The target is a carbohydrate-binding domain-containing protein from Paenibacillus, possibly just one domain of it: MSNDETKYVYRCGYEAGPDIRWDEVEPVGLSDTATGEAPRLSTIVRMRRSEAYVHVRFECEDDHVVATYENRDDPIYEEDVVEIFIDTAGEGTSYREYEFSPRGVIFDALIAKAPGQGPKVDTSWDDEGLLLRIERPNERLTVYDIALPIASMERPPEPGTTWRMNVYRIDDDKDGRRHFWAWSPTGAVNFHVPEKFGTVVFV

The starting binder is a nanobody: QVQLQESGGGLVQAGGSLRLSCAASGNERALSRLGWYRQAPGKEREFVAAIKIGGPTQYADSVKGRFTISRDNAKNTVYLQMNSLKPEDTAVYYCASPGGQYWGQGTQVTVSS

Predicted structure:
Amino acid sequence: MSNDETKYVYRCGYEAGPDIRWDEVEPVGLSDTATGEAPRLSTIVRMRRSEAYVHVRFECEDDHVVATYENRDDPIYEEDVVEIFIDTAGEGTSYREYEFSPRGVIFDALIAKAPGQGPKVDTSWDDEGLLLRIERPNERLTVYDIALPIASMERPPEPGTTWRMNVYRIDDDKDGRRHFWAWSPTGAVNFHVPEKFGTVVFV
Amino acid sequence: QVQLQESGGGLVQAGGSLRLSCAASGNERALSRLGWYRQAPGKEREFVAAIKIGGPTQYADSVKGRFTISRDNAKNTVYLQMNSLKPEDTAVYYCASPGGQYWGQGTQVTVSS
Repeated sequence: MSNDETKYVYRCGYEAGPDIRWDEVEPVGLSDTATGEAPRLSTIVRMRRSEAYVHVRFECEDDHVVATYENRDDPIYEEDVVEIFIDTAGEGTSYREYEFSPRGVIFDALIAKAPGQGPKVDTSWDDEGLLLRIERPNERLTVYDIALPIASMERPPEPGTTWRMNVYRIDDDKDGRRHFWAWSPTGAVNFHVPEKFGTVVFV
Repeated sequence: QVQLQESGGGLVQAGGSLRLSCAASGNERALSRLGWYRQAPGKEREFVAAIKIGGPTQYADSVKGRFTISRDNAKNTVYLQMNSLKPEDTAVYYCASPGGQYWGQGTQVTVSS
């Protein structure tokens, strides 16, 4: 049933850049990807569209950082990471995967997913115009500011446009346990479930 | 540690040309992809062009056909040849690593009409 789409809806407003007044932007939180239960650490996500970018900000409570990879498209999903999945057409068969490590390593790929099959990952695609800034205002907070260029989007985010999207976080704790958090829980430890993505409405 | 230093900016008449240089030093892996961004007053910093160490290039639509990015790997220097300049190209031009993780201090390009 597609009525799950009404539960996870984010209205993404417009603000002329370059500075986004993030304290005025509606937040959403992440929860356990499989169960929807409250996570051990808070992650707040805010989104805003500007003239040139879709801005996504993760405000991550953090007590232990695991990030050893250094190169673009390294498998940073094996460590601490925040992720953005975007299906601009909303058809559930083709989407973008972005991942960002606390060290600023970027993984970006185009994903093709047929019903009943695992995702096919194309890392030869790079969204070269994206911008990433990571700040640690204190030892318990990591802030990711991500700007995704509108010029590269298949369906630009004009007012009234909807995208299917999810955002995720993987947290490696001090005991080596891995935690998987999502805006729209997928019902399993699996991020590649486009039928469970939330909906972002550009206003 | 990565250091990026731009040069070659200046004042030019519309229709003219300028060549920007970015001297890069530091971690060779961070230097495998370099690019140019620009920022006009009151506007967001926008992508202009990028080049990988192997040669592949990427351009923003607004500059395609007018600007050419190239690199000299022996000198760790990236160039941006800007032809057919328009007043709309007026901006501070920044050399940057992927995602804007490292930036130069910028060089002003002013195109008068």

The site combines strand residues of the target, including Tyr53, Ile106, Asp108, Leu131 and Leu132, with nearby loops, one carrying Asn71 and Arg72 and another running through the acidic Asp126, Asp127 and Glu128. Both chains are numbered sequentially, so the nanobody positions follow no antibody scheme. All structures and binding outcomes here come from computation, and none has been measured.

The nanobody makes extensive use of its framework. Its Tyr37 hydrogen-bonds to the target backbone at Glu128 and Leu130 and, with Trp103, rests against Leu131. Its Phe47 covers the target's Glu128 and Gly129, while Glu44 and Arg45 engage the region around Tyr53. From the CDRs, Arg33 and Lys52 meet the acidic loop, Arg29 reaches Asn71, and Gly99 and Gln101 bond to the backbone of Leu132. This design is the first reference, meaning the best so far, on which each candidate is built and against which it is judged.

The first candidate changes Gln58 to Lys in CDR2, and predicted binding is essentially unchanged. The glutamine lies against the target's Glu128, and so does the lysine. A positive charge beside a glutamate looks attractive, but no salt bridge forms. Elsewhere, the binder's Gln101 loses its hydrogen bond to Leu132. The starting design remains the reference.

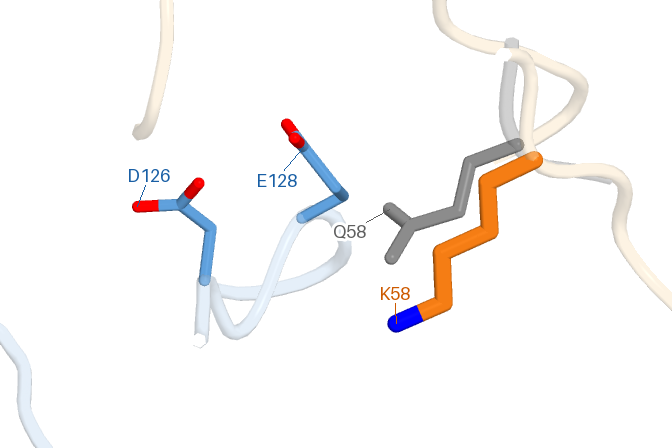
Gln58 to Lys beside target Asp126 and Glu128, with the old side chain in gray, the new one in orange and the target's residues in blue. Throughout, dashed lines are the polar contacts of just the one model drawn; only those that persist from model to model count as bonds in the text.

Gly100 to Val, in CDR3, gives a far poorer predicted binder. The glycine only grazes the target's Leu131 and Leu132, whereas the valine ends up in faint contact with Glu70 and Gly104. The binder also loses the hydrogen bond from Tyr37 to Leu130 and the main-chain bond from Gly99 to Leu132. This suggests that a branched side chain pushes the loop out of position, and the glycine stays.

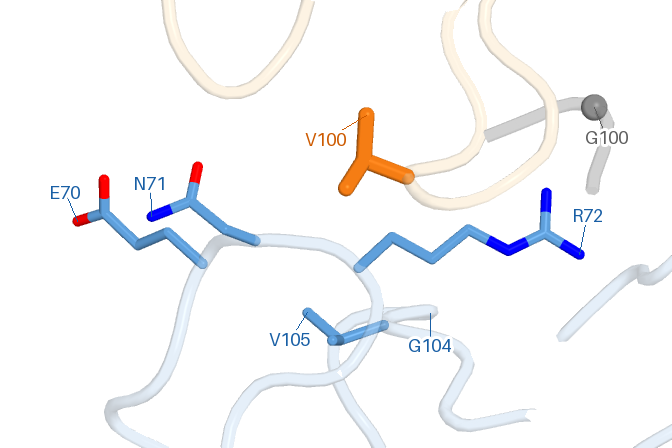
Gly100 to Val, with the old binder laid onto the new pose, near target Glu70, Asn71, Arg72, Gly104 and Val105.

With Arg29 to Ser in CDR1, predicted binding is improved. The arginine hydrogen-bonds to the target's Asn71, while the serine scarcely reaches Glu70 or Asn71. Meanwhile the binder's Gln101 trades its bond to Leu132 for one to the backbone of Gly104 and nestles against both residues, and Glu44 loses its bond to His55. The local contacts do not explain the gain, though a long, flexible cation may be costly to hold so near the target's Arg72. The Ser29 design becomes the reference.

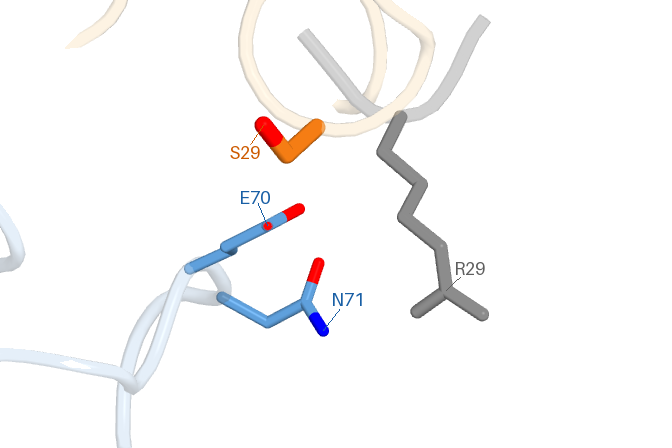
Arg29 to Ser, shown with target Glu70 and Asn71.

Changing Gly99 to Asn in CDR3 makes the nanobody much less likely to bind, by the model. The main-chain bond to the target's Leu132 survives, and the new side chain adds a hydrogen bond to the backbone of Gly104 and contact with Ile106. However, the binder's Gln101 loses its hold on Gly104 and Leu132. The asparagine may be competing with its neighbour for space, or the loop may need a backbone conformation that comes easily only to glycine. The mutation is dropped.

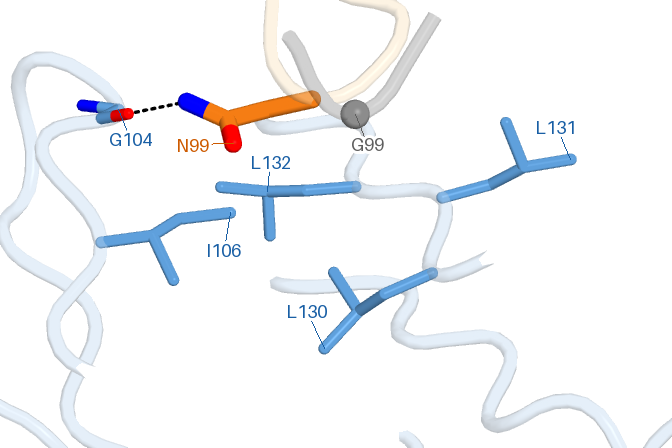
Gly99 to Asn among target Gly104, Ile106, Leu130, Leu131 and Leu132.

Gln58 to Lys is tried again, now alongside Ser29, and leaves predicted binding about where it was. Either side chain simply leans on the target's Glu128. The binder's Glu44 regains its bond to His55, and Gln101 switches from Gly104 back to Leu132. These contacts evidently can shift without much consequence, and the reference keeps Gln58.

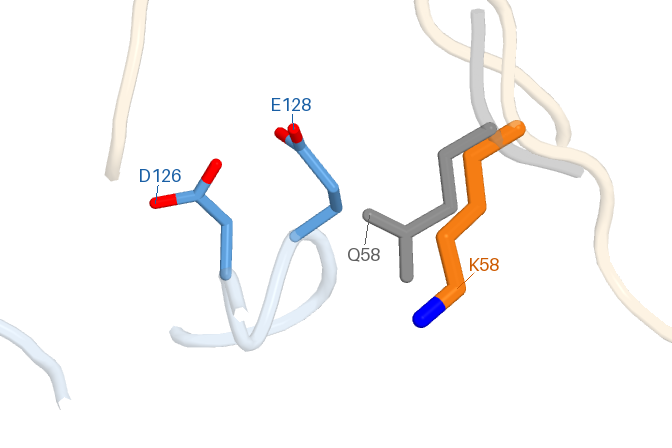
Gln58 to Lys next to target Asp126 and Glu128.

Gly100 to Val also returns on the Ser29 background, and predicted binding is sharply reduced. This time the valine sits against the target's Leu131 and Leu132, a seemingly good hydrophobic match where glycine hardly makes contact. The binder even gains bonds from Ser29 to Asn71 and from Glu44 to His55, although Glu44 loses one to Glu51. Yet the Tyr37 bond to Leu130 and the Gly99 bond to Leu132 disappear just as before. Their repeated loss suggests that valine disturbs the approach to the target's backbone wherever it settles, and it is not kept.

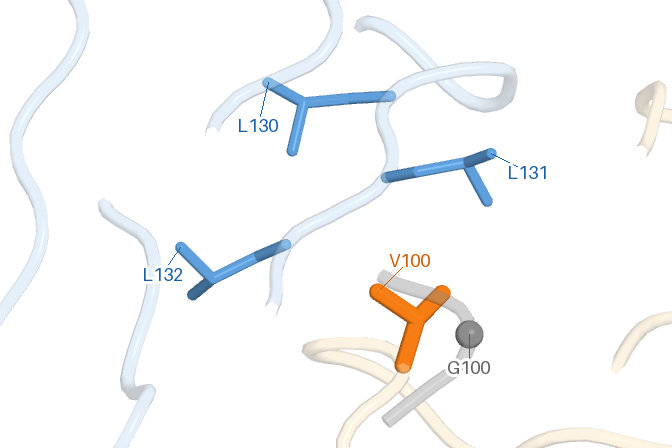
Gly100 to Val with target Leu130, Leu131 and Leu132.

Ser29 to Val yields a poorer predicted binder. Valine makes fuller contact with the target's Asn71 than serine does, and nothing else changes appreciably. It offers no hydrogen-bonding group to that amide or to nearby Glu70, so the likely cost is covering a polar surface with a nonpolar side chain. Serine is retained.

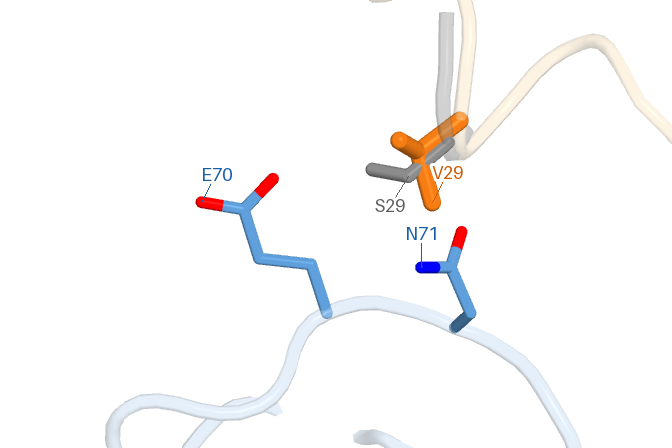
Ser29 to Val facing target Glu70 and Asn71.

The next candidate combines Arg33 to Asn in CDR1, Gln58 to Lys in CDR2 and Pro98 to Arg in CDR3, and it is more likely to bind, by the model. The binder's Arg33 forms salt bridges with Asp126 and Glu128 but presses against the target's own Arg72. Asn33 withdraws from that like-charge contact and keeps a hydrogen bond to Glu128. Where Pro98 only brushes Arg72 and Ile106, Arg98 lies along Ile106 and forms salt bridges with Asp108 and Asp126, though it too is close to Arg72. Lys58 rests on Glu128 as before. Elsewhere, Glu44 recovers His55, Gln101 moves from Gly104 to Leu132, and Tyr37 loses contact with Gly129.

In effect, an arginine moves to a position from which it can reach Asp108. That is a plausible source of the gain, since Lys58 alone makes little difference, but the mutations at 33 and 98 are not tested separately. All three enter the new reference.

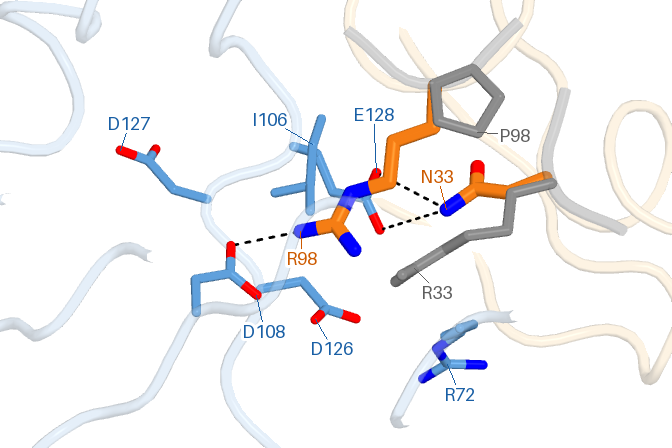
Pro98 to Arg and Arg33 to Asn, with target Arg72, Ile106, Asp108, Asp126, Asp127 and Glu128.

Lys52 to Tyr in CDR2, together with Gly99 to Val and Gln101 to Arg in CDR3, greatly reduces predicted binding. The model cannot place this nanobody reliably, so there are no new contacts to interpret. In the reference, Lys52 pairs with the target's Asp126, and Gly99 and Gln101 both bond to the backbone of Leu132. Tyrosine removes the charge needed for that salt bridge, and the other mutations alter the loop at Leu132. The blame cannot be apportioned, and none is carried forward.

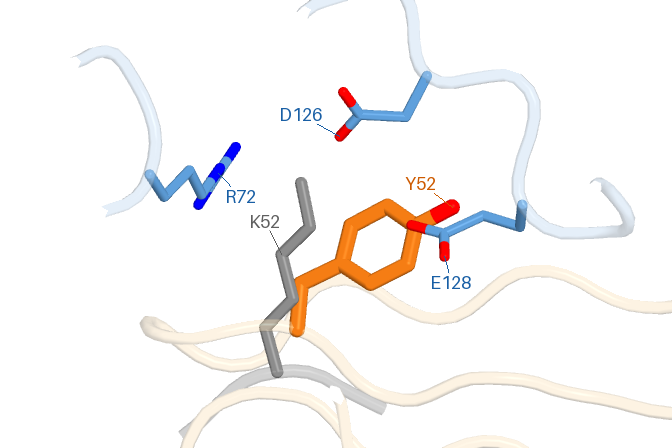
Lys52 to Tyr, with the variant laid onto the earlier design's pose, near target Arg72, Asp126 and Glu128.

A candidate carrying only Gly99 to Leu is a much poorer predicted binder. The leucine preserves the main-chain bond to Leu132 and adds contacts with the target's Ile106, Glu128 and Leu130. On either side of it, however, the binder's Arg98 loses its salt bridge to Asp108 and Gln101 loses its bond to Leu132. As with asparagine, a side chain here seems to gain contacts at its neighbours' expense, so the reference stands.

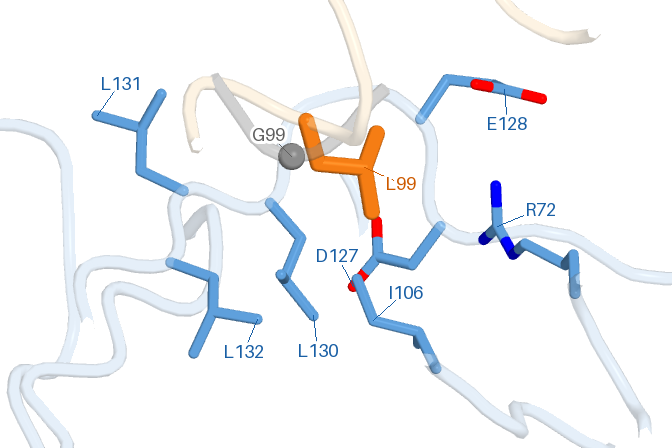
Gly99 to Leu surrounded by target Arg72, Ile106, Asp127, Glu128, Leu130, Leu131 and Leu132.

When Asn33 to Pro, Lys52 to Arg and Gly99 to Val are made together, predicted binding falls steeply. Proline cannot supply the asparagine's hydrogen bond to the target's Glu128 and hardly meets that residue. Arg52 keeps the salt bridge to Asp126 and adds one to Glu128. Val99 has no stable contact with the target, so the main-chain bond to Leu132 is gone, along with the Arg98 salt bridge to Asp108 and the Gln101 bond to Leu132. Earlier results make position 99 a suspect, but the proline could contribute too. The whole set is discarded.

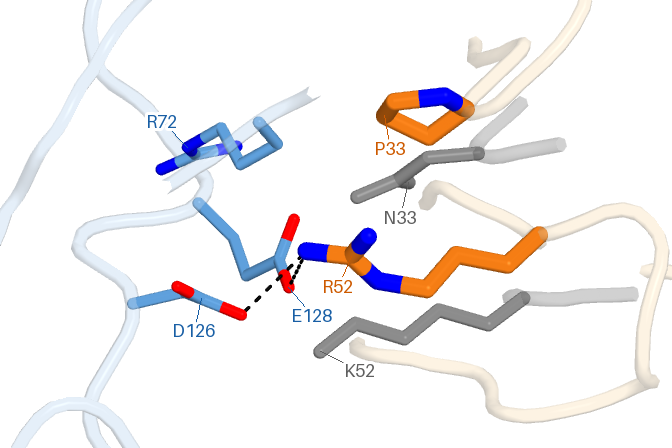
Lys52 to Arg and Asn33 to Pro, shown with target Arg72, Asp126 and Glu128.

Ser29 to Phe leaves the nanobody far less likely to bind, by the model. The ring spreads over the target's Glu70, Asn71 and Val105, where serine makes only marginal contact, and the binder's Gln101 loses its bond to Leu132. The result extends the one with valine: this largely polar patch appears to suit a nonpolar group poorly, and a bulky one still less. Ser29 stays.

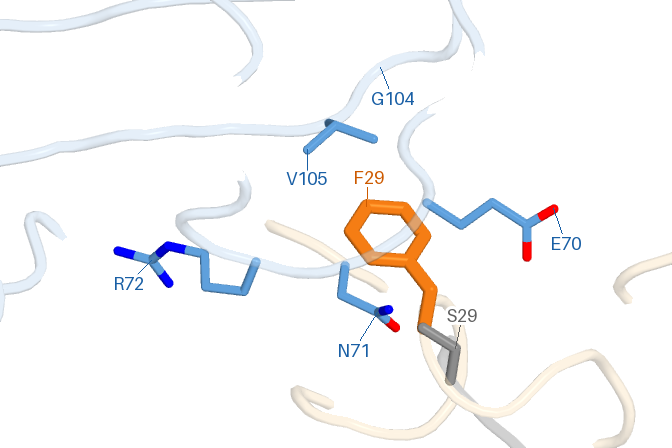
Ser29 to Phe near target Glu70, Asn71, Arg72, Gly104 and Val105.

For Gly99 to Phe, predicted binding is greatly reduced. The ring contacts the target's Arg72, Ile106, Glu128 and Leu130, and the main-chain bond to Leu132 persists. The binder's Arg98 is redirected, leaving Arg72 and Asp108 to bond with the backbone of the target's Arg103. Losing Asp108 may matter, but it cannot be the whole explanation at this position, because asparagine fares badly even without Arg98. A need for glycine's small size or flexibility fits all the variants, and glycine is kept.

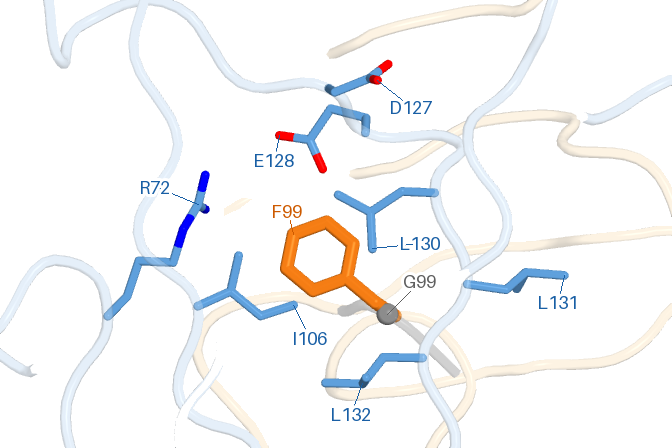
Gly99 to Phe among target Arg72, Ile106, Asp127, Glu128, Leu130, Leu131 and Leu132.

At the adjacent position, Gly100 to Phe produces a far poorer predicted binder. The glycine lies lightly beside the target's Leu131 and Leu132, and with phenylalanine no dependable binding arrangement emerges at all. Together with the valine results, this suggests that the glycine's sparse contacts do not mark a cavity waiting to be filled. The reference is unaltered.

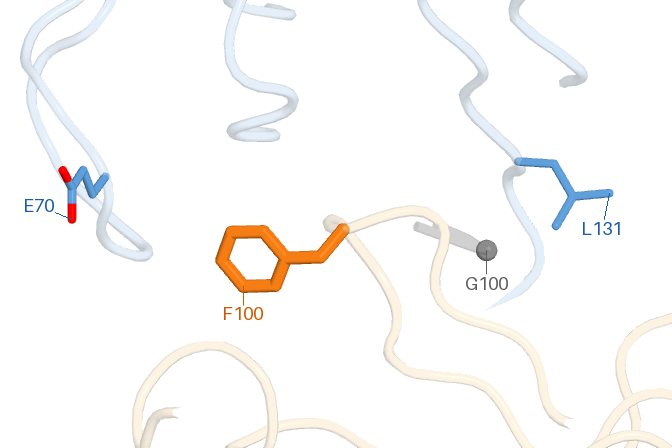
Gly100 to Phe, with the variant laid onto the earlier design's pose, beside target Glu70 and Leu131.

Ser29 to Asn gives a better predicted binder. Slightly longer than serine, asparagine turns a glancing contact into a hydrogen bond with the target's Asn71, without other notable changes. The original arginine makes such a bond too, so the advantage probably lies in making it with a compact, neutral side chain. Asn29 joins the reference.

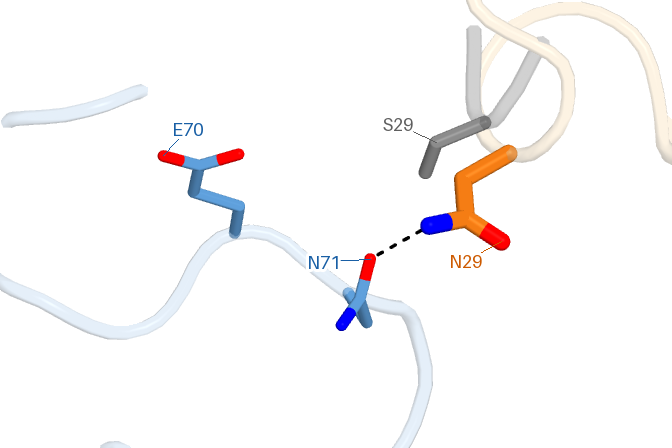
Ser29 to Asn opposite target Glu70 and Asn71.

Replacing Arg98 with Tyr reduces predicted binding. The tyrosine escapes the like-charge pairing with the target's Arg72 and makes broad contact with Arg72, Ile106 and the acidic loop, hydrogen-bonding to Asp108 and the backbone of Asp127. But the salt bridge to Asp108 is lost, as are the binder's bonds from Tyr37 to Glu128 and from Gln101 to Leu132. A positive charge seems more useful among these carboxylates than a neutral ring, so Arg98 remains.

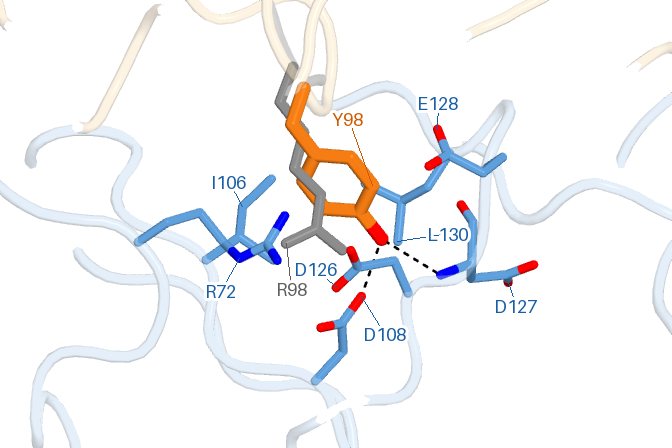
Arg98 to Tyr with target Arg72, Ile106, Asp108, Asp126, Asp127, Glu128 and Leu130.

Lys52 to Arg, now on its own, makes no real difference to predicted binding. Both residues form a salt bridge with the target's Asp126. Arginine adds one to Glu128, and the binder's Gln101 settles against Leu132, but the arginine also presses directly on the target's Arg72. The added attraction and repulsion may roughly cancel, and the reference keeps lysine.

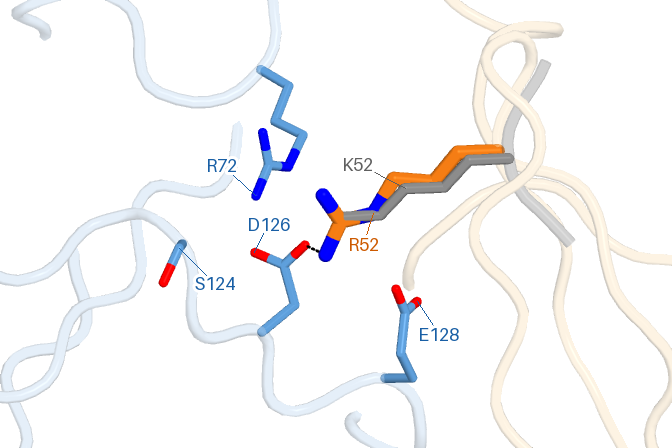
Lys52 to Arg near target Arg72, Ser124, Asp126 and Glu128.

The best design overall is the Asn29 candidate, which differs from the start by Arg29 to Asn, Arg33 to Asn, Gln58 to Lys and Pro98 to Arg. It is a far better predicted binder than the starting nanobody, and its interface is modelled with confidence.

Its sequence is: QVQLQESGGGLVQAGGSLRLSCAASGNENALSNLGWYRQAPGKEREFVAAIKIGGPTKYADSVKGRFTISRDNAKNTVYLQMNSLKPEDTAVYYCASRGGQYWGQGTQVTVSS

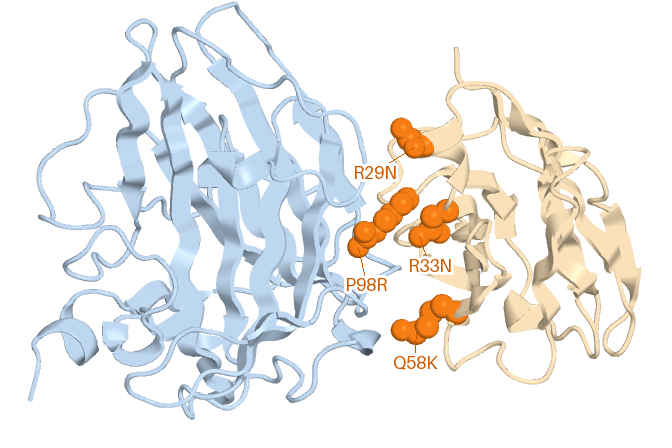
The whole final complex, with the target in pale blue, the binder in pale orange and the side chains that differ from the start as orange spheres.

Against this target, the predictions favor a CDR3 that keeps glycine at 99 and 100, with the main chain of 99 and the side chain of Gln101 bonding to the target's Leu132. They favor arginine over tyrosine at 98, where it covers Ile106 and pairs with Asp108, and a small polar residue at 29, with asparagine the best tried for reaching Asn71. Lysine or arginine serves at 52 opposite Asp126, and glutamine or lysine at 58. Asn33 bonds to Glu128, although its separate benefit is unproven. The framework's Tyr37, Glu44, Arg45, Phe47 and Trp103 carry the rest of the interface and are never varied, so their preferences are unknown.

The predictions disfavor nonpolar groups at 29 and every side chain tried at 99 or 100, and they show no gain from an extra salt bridge that comes with crowding the target's Arg72. Added contact is a poor guide at this site, especially when it costs the existing bonds to the target's backbone or to Asp108.